# Side-chain replacements in a minibinder against a nicotinate-nucleotide adenylyltransferase

The target is a probable nicotinate-nucleotide adenylyltransferase from a Clostridiales bacterium, and the binder is a 74-residue minibinder.

Target: MRLGIMGGTFDPIHLGHLHVARVALREAALDSVLFLPDGDPPHKQPGASGADRLKMTQLAIKQDPAFWVSDMELRRPGRTYTVDTLMALLKEDPARELHYLIGADTLFQFPSWKTAHKVATLCSMLVVPRPGTDLDEVRWFMRKLFADFGLQSSLLSQPGPDISSTQIRERVKAGEDISALVSRAVALYIAENGLYRPAPSQNNKQD

Starting binder: MDLSDDVKKRLARIILDALRNGQRSGDFDPDRADGDPDDVGILREWMADARAQGITARAAIKQLFVDVYDDFQD

The predicted pose of the binder on its target:
């Protein structure tokens, strides 16, 4: 009934994502968390394919009975908008109470969303702080969003650990260990499929 | 209260316009909505019926937006 939604590129999914999802599950009394790998991240090309990112997410959550993954955003042509995801989930099960996990930086952009008023009606937001986040500023902005849009929101008590997918991709490219940053199954998948490795060096005879 | 699909679409448009004009779905006031007087009358009755069933304004509007999603344009 109470469904958390964690969207992201997951390139790769890492222990920070899992930690935040567990904090949300506990603090918002969620019944489950649905992970949604995106198809077209707004600012970068992913290092791994959508199929690989979906598989790594499946592997990462396999031991958590409250965590689920769907490829619904990967199947959608073009850009995925939050309102379309929320509507699709509510059409599947109208009894769902949707709790959308959102980073503080993205929350500050919420007023510019063309669909802001619909989104505020369809879900509550769970705001994920980052290390160094000014929590008083975030709380003030959450009150402003409620006043302006009726958006209900809560601030999670803990930031995720200081882990990023970029850090992981850079460590793999450098041949460095990532076992403390991702689940064992994800680390094995990355290694077995050659993900994020540098292109082989070429001698100059081909240019 | 049962509404036809066409009535649902018209009510959803009236509500969305009111939200864009400063209302919020959680404390929505149909008396401050603009639209065809007959449709505003239906909206008022529909909201009153939801309240009588213990359904919040936000929950009723949420379900209305879901019901019309495939045919409704922003």
């Amino acid at each position: 009934m109470r469904l958390g939604i964690m969207g992201g590129t997951f390139d790769p999914i890492h222990l920070g994502h899992l930690h935040v999802a567990r904090v949300a599950l506990r603090e918002a009394a969620l019944d489950s968390v649905l992970f949604l790998p995106d198809g077209d991240p707004p600012h970068k090309q992913p290092g791994a394919s959508g199929a690989d990112r979906l598989k790594m997410t499946q592997l990462a959550i396999k031991q958590d009975p409250a965590f689920w993954v769907s490829d619904m955003e990967l199947r959608r042509p073009g850009r995925t908008y939050t309102v379309d995801t929320l509507m699709a989930l509510l059409k599947e099960d109208p009894a769902r109470e949707l709790h959308y996990l959102i980073g503080a930086d993205t929350l500050f952009q919420f007023p510019s969303w063309k669909t802001a008023h619909k989104v505020a009606t369809l879900c509550s937001m769970l705001v994920v702080p980052r290390p160094g986040t000014d929590l008083d500023e975030v709380r003030w902005f959450m009150r402003k969003l409620f006043a302006d849009f009726g958006l209900q929101s809560s601030l999670l008590s803990q930031p995720g650990p200081d882990i990023s997918s970029t850090q992981i991709r850079e460590r793999v490219k450098a041949g460095e260990d990532i076992s403390a940053l991702v689940s064992r199954a994800v680390a094995l998948y990355i290694a077995e499929n050659g993900l994020y490795r540098p292109a082989p060096s070429q001698n100059n005879k081909q240019d | 209260m049962d509404l036809s699909d066409d009535v649902k679409k018209r009510l959803a448009r009236i509500i969305l316009d009111a939200l864009r004009n400063g209302q919020r779905s959680g404390d929505f006031d149909p008396d401050r909505a603009d639209g065809d007087p007959d449709d505003v009358g239906i909206l008022r009755e529909w909201m009153a019926d939801a309240r009588a069933q213990g359904i919040t304004a936000r929950a009723a509007i949420k379900q209305l937006f879901v019901d019309v999603y495939d045919d409704f344009q922003d």

The site is mostly helical. Target residues Asp84, Met87, Leu90 and Lys91 form one side, where binder Val66 packs and binder Tyr69 makes a hydrogen bond. Target His117, Lys118 and Thr121 meet binder Leu19, Leu16, Ser25 and Phe65, while target Phe149 and Gly150 lie against binder Arg24. All structures and outcomes here are computed from models of the complex, and none is measured. Each design is made from, and compared with, the best so far, called the working design.

1. V66W/V68T is predicted to be strongly deleterious. Binder Val66, in helix 3, packs against target Leu90 and Lys91, whereas Val68 has no consistent partner. The variant cannot be placed reliably on the target. Tryptophan may be too bulky, although the two replacements are not separated.

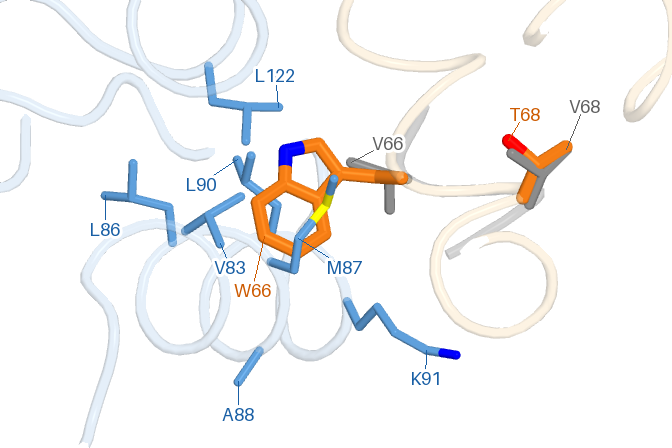
V66W/V68T overlaid on the earlier pose near target Leu90 and Lys91, with old side chains gray, new ones orange and target residues blue. The close-ups each come from a single predicted structure, whose polar contacts are dashed; the discussion ignores those that don't recur across predictions.

2. Q63F underperforms in silico. Binder Gln63, in helix 3, only grazes target Pro94, while phenylalanine packs against it. The added contact does not explain the decline, and glutamine stays.

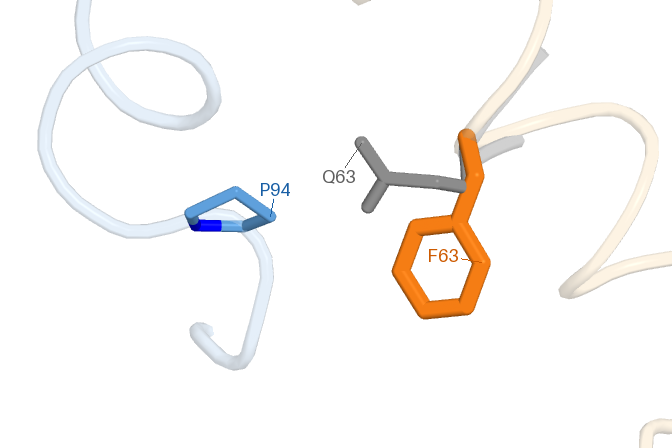
Q63F beside target Pro94.

3. L16V is expected to reduce affinity. Binder Leu16, in helix 1, rests against target Lys118, which the shorter valine scarcely reaches. Binder Lys62 also loses its packing with target Leu122, so a looser fit is a plausible cause.

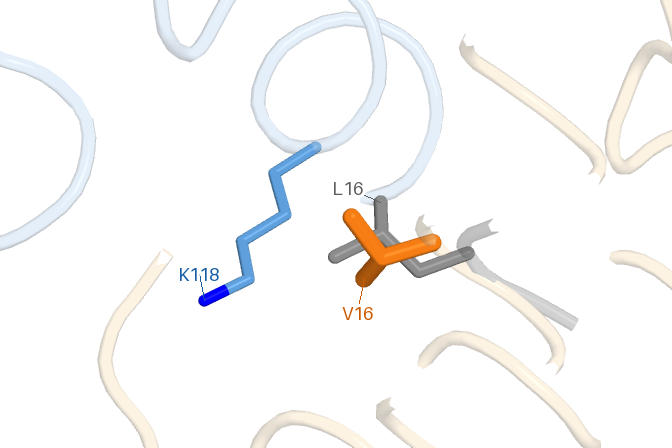
L16V beside target Lys118.

4. S25D is computed to be highly unfavorable. Ser25, in a binder loop, sits against target Thr121 and hydrogen-bonds to it. With aspartate, no dependable binding mode emerges. A space suited to a small hydroxyl group probably cannot hold a larger, charged group that is costly to strip of water.

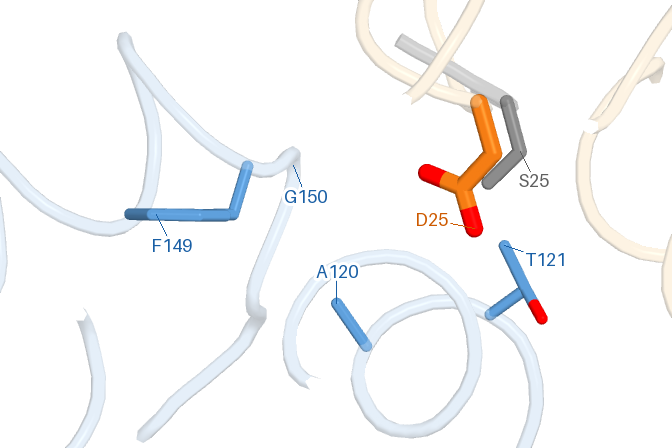
S25D near target Ala120 and Thr121.

5. R24T is predicted to be beneficial and enters the working design. Threonine in this binder loop packs against target Phe149 and Gly150, as arginine does, while binder Lys62 loses contact with target Leu122. The contacts offer no clear reason for the gain.

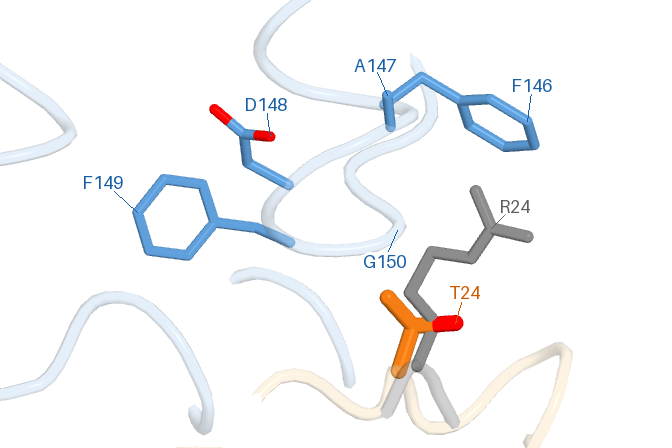
R24T near target Phe149 and Gly150.

6. R58M/K62D is expected to reduce affinity sharply. From binder helix 3, Arg58 and Lys62 hydrogen-bond to the target backbone at Ala120 and Arg96, and pack against Gln152 and Leu90, respectively. Neither new side chain can donate such a bond, which may be why the variant's placement becomes uncertain. Either replacement could be responsible.

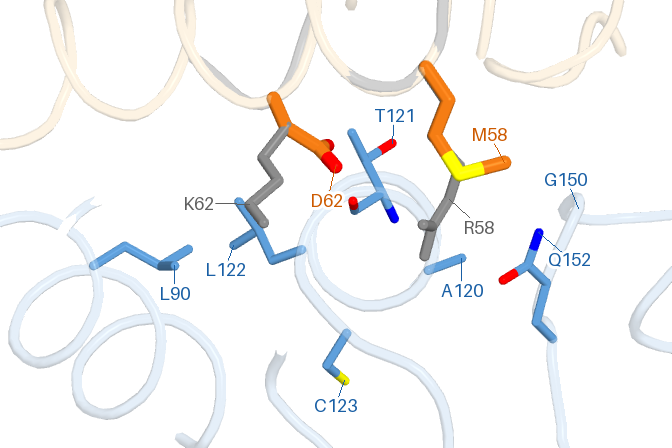
R58M/K62D overlaid on the earlier pose near target Leu90, Ala120 and Gln152.

7. Y69F underperforms badly in silico. Binder Tyr69, in the loop after helix 3, packs against target Met87 and Lys91 and hydrogen-bonds to Asp84. Phenylalanine lacks only the hydroxyl, yet gives no convincing complex. This suggests that the bond to Asp84 is an anchor.

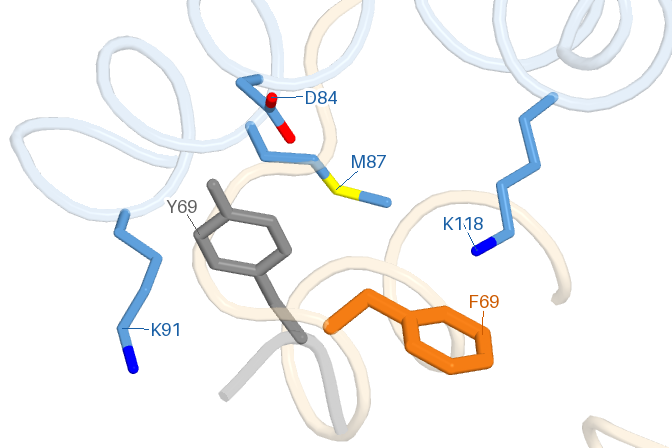
Y69F overlaid on the earlier pose near target Asp84, Met87 and Lys91.

8. F65M is predicted to be strongly deleterious. The ring of binder Phe65, in helix 3, lies against target Lys118 and Thr121, and with methionine the binding mode is unresolved. Hydrophobicity alone seems insufficient here, perhaps because a flexible chain cannot reproduce a broad, rigid face.

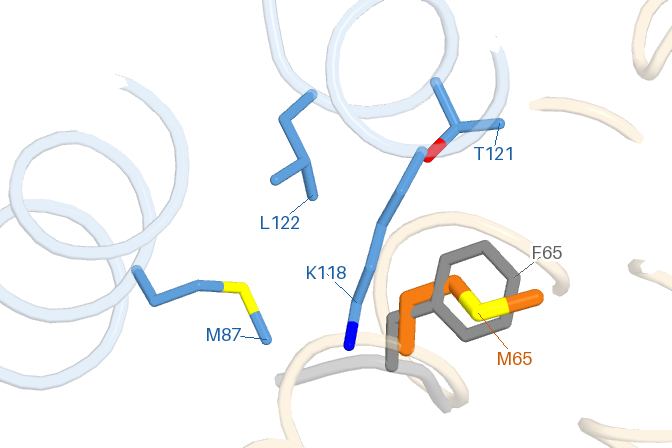
F65M near target Lys118 and Thr121.

9. L16D/Q63L is expected to enhance affinity, and both replacements join R24T in the working design. Binder position 16 trades packing against target Lys118 for a hydrogen bond to His117, while Leu63, like glutamine, only brushes target Pro94. Binder Lys62 regains target Leu122 but loses its bond to the Arg96 backbone. Target Lys91 gains a hydrogen bond to the backbone of binder Tyr69 and loses its salt bridge with binder Asp70. Aspartate plausibly suits a histidine and lysine neighborhood, but neither replacement can be credited alone.

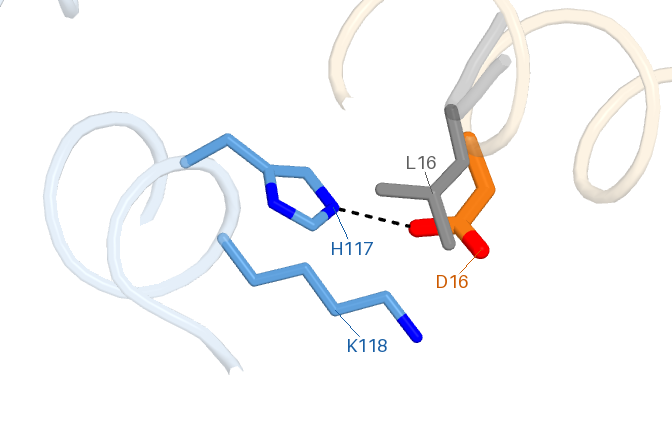
L16D beside target His117 and Lys118.

10. L19V/F65N is computed to be highly unfavorable. Binder Leu19, in helix 1, packs against target His117, and Phe65 covers target Lys118 and Thr121. Both side chains shrink, and the variant has no reliable position. Given design 8, losing the ring may suffice, leaving the effect of Val19 unknown.

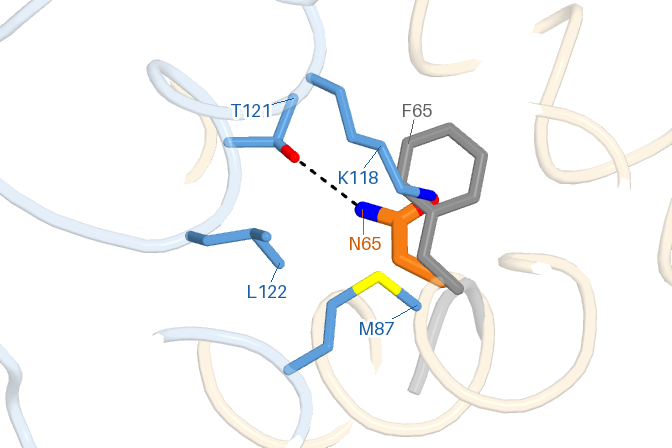
F65N near target Lys118 and Thr121.

11. L63M is predicted to be neutral. Binder Leu63 has only a glancing contact with target Pro94, and methionine has no persistent one, so this contact appears to contribute little. The working design keeps leucine.

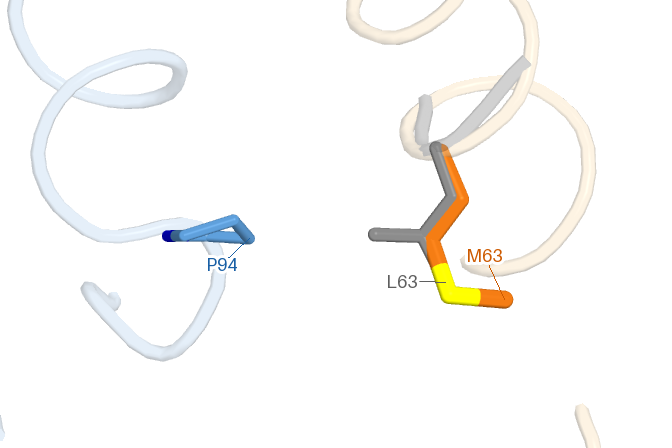
L63M beside target Pro94.

12. T24R/G41A performs about as well as the working design in silico and is not adopted. Binder Arg24 retains the packing with target Phe149 and Gly150 and adds a hydrogen bond to the Phe146 backbone. Position 41, in binder helix 2, has no regular target contact with either residue. Threonine's advantage in design 5 may depend on the surrounding sequence, or Ala41 may offset its loss.

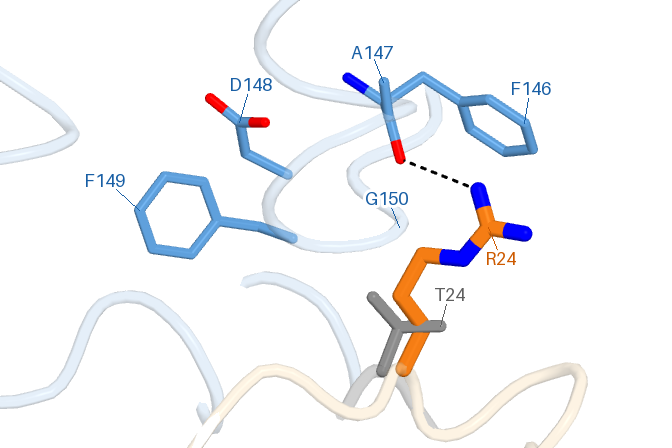
T24R near target Phe146, Phe149 and Gly150.

13. V66L is expected to reduce affinity greatly. Binder Leu66 still packs against target Leu90 and Lys91 and also reaches Pro94. However, its backbone no longer hydrogen-bonds to Lys91, and binder Lys62 loses target Leu122. The longer side chain may push helix 3 out of its close fit.

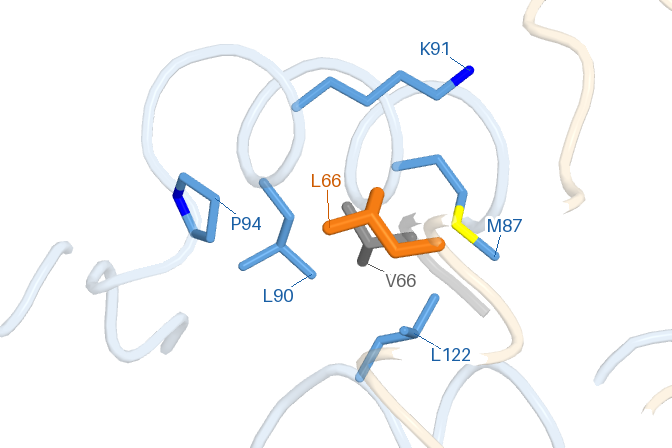
V66L near target Leu90, Lys91 and Pro94.

14. T24Q/V66W underperforms by a wide margin in silico. In the working design, binder Thr24 meets target Phe149 and Gly150, and binder Val66 meets target Leu90 and Lys91. The variant yields no trustworthy arrangement. Designs 1 and 13 point to bulk at position 66, though glutamine may contribute.

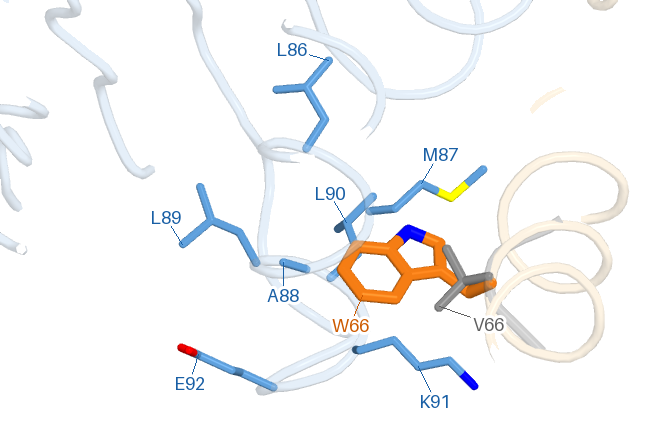
V66W overlaid on the earlier pose near target Met87, Leu90 and Lys91.

15. R58V/V66I is computed to be very unfavorable. Binder Arg58 hydrogen-bonds to the backbone of target Ala120 and Cys123, whereas valine merely skims Thr121. Binder Ile66 keeps the packing with target Leu90 and Lys91, but its backbone bond to Lys91 is gone. Either loss could account for the result.

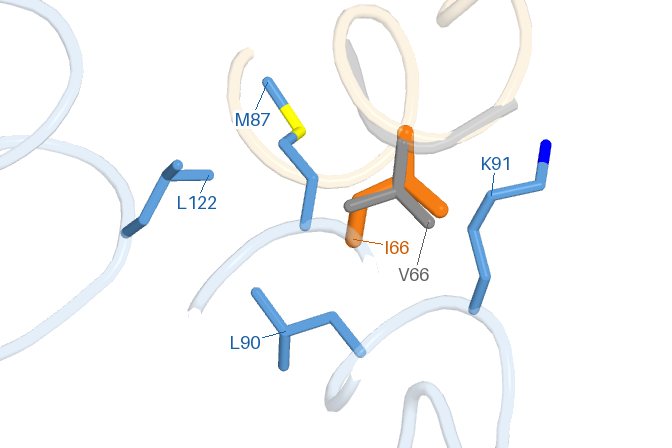
V66I near target Leu90 and Lys91.

16. D16L/L19K is predicted to be severely deleterious. Binder Asp16 hydrogen-bonds to target His117 and Leu19 packs against it, and with both replaced the binder's orientation is uncertain. Removing a negative charge and adding a positive one near target Lys118 may cause repulsion. Since earlier working designs tolerate Leu16, Lys19 is the likelier main cause.

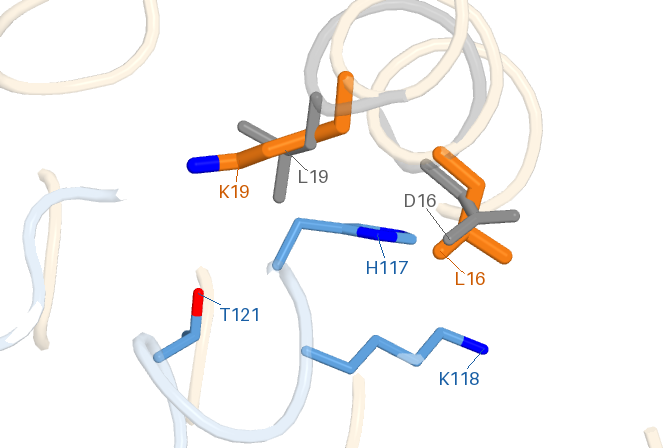
D16L/L19K overlaid on the earlier pose near target His117 and Lys118.

The best design overall is design 9, which carries L16D/R24T/Q63L. It far outperforms the starting binder in silico, and its interface is predicted with confidence.

Final binder: MDLSDDVKKRLARIIDDALRNGQTSGDFDPDRADGDPDDVGILREWMADARAQGITARAAIKLLFVDVYDDFQD

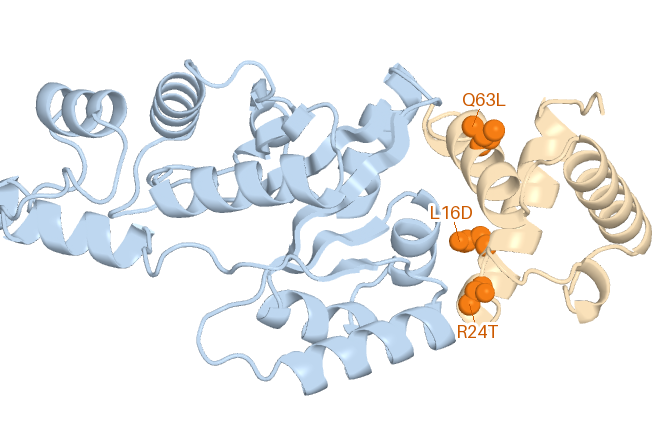
The final complex, with the target pale blue, the binder pale orange and the side chains that differ from the start as orange spheres.

Against this target, the predictions favor a binder with a small hydroxyl side chain at position 25 for target Thr121, an aromatic ring at 65 for Lys118 and Thr121, a compact valine at 66 for Leu90 and Lys91, and a tyrosine at 69 for Asp84. Each preference is supported by a single replacement.

Paired replacements suggest, less firmly, keeping the long, basic binder residues Arg58 and Lys62, and presenting Asp16 and Leu19 to target His117. Binder position 24 accepts threonine or arginine, with threonine favored when compared alone, and 63 accepts leucine or methionine. The models disfavor extra bulk at 66, aspartate at 25, valine at 16, phenylalanine at 63, loss of the ring at 65 or the hydroxyl at 69, and probably a positive charge at 19.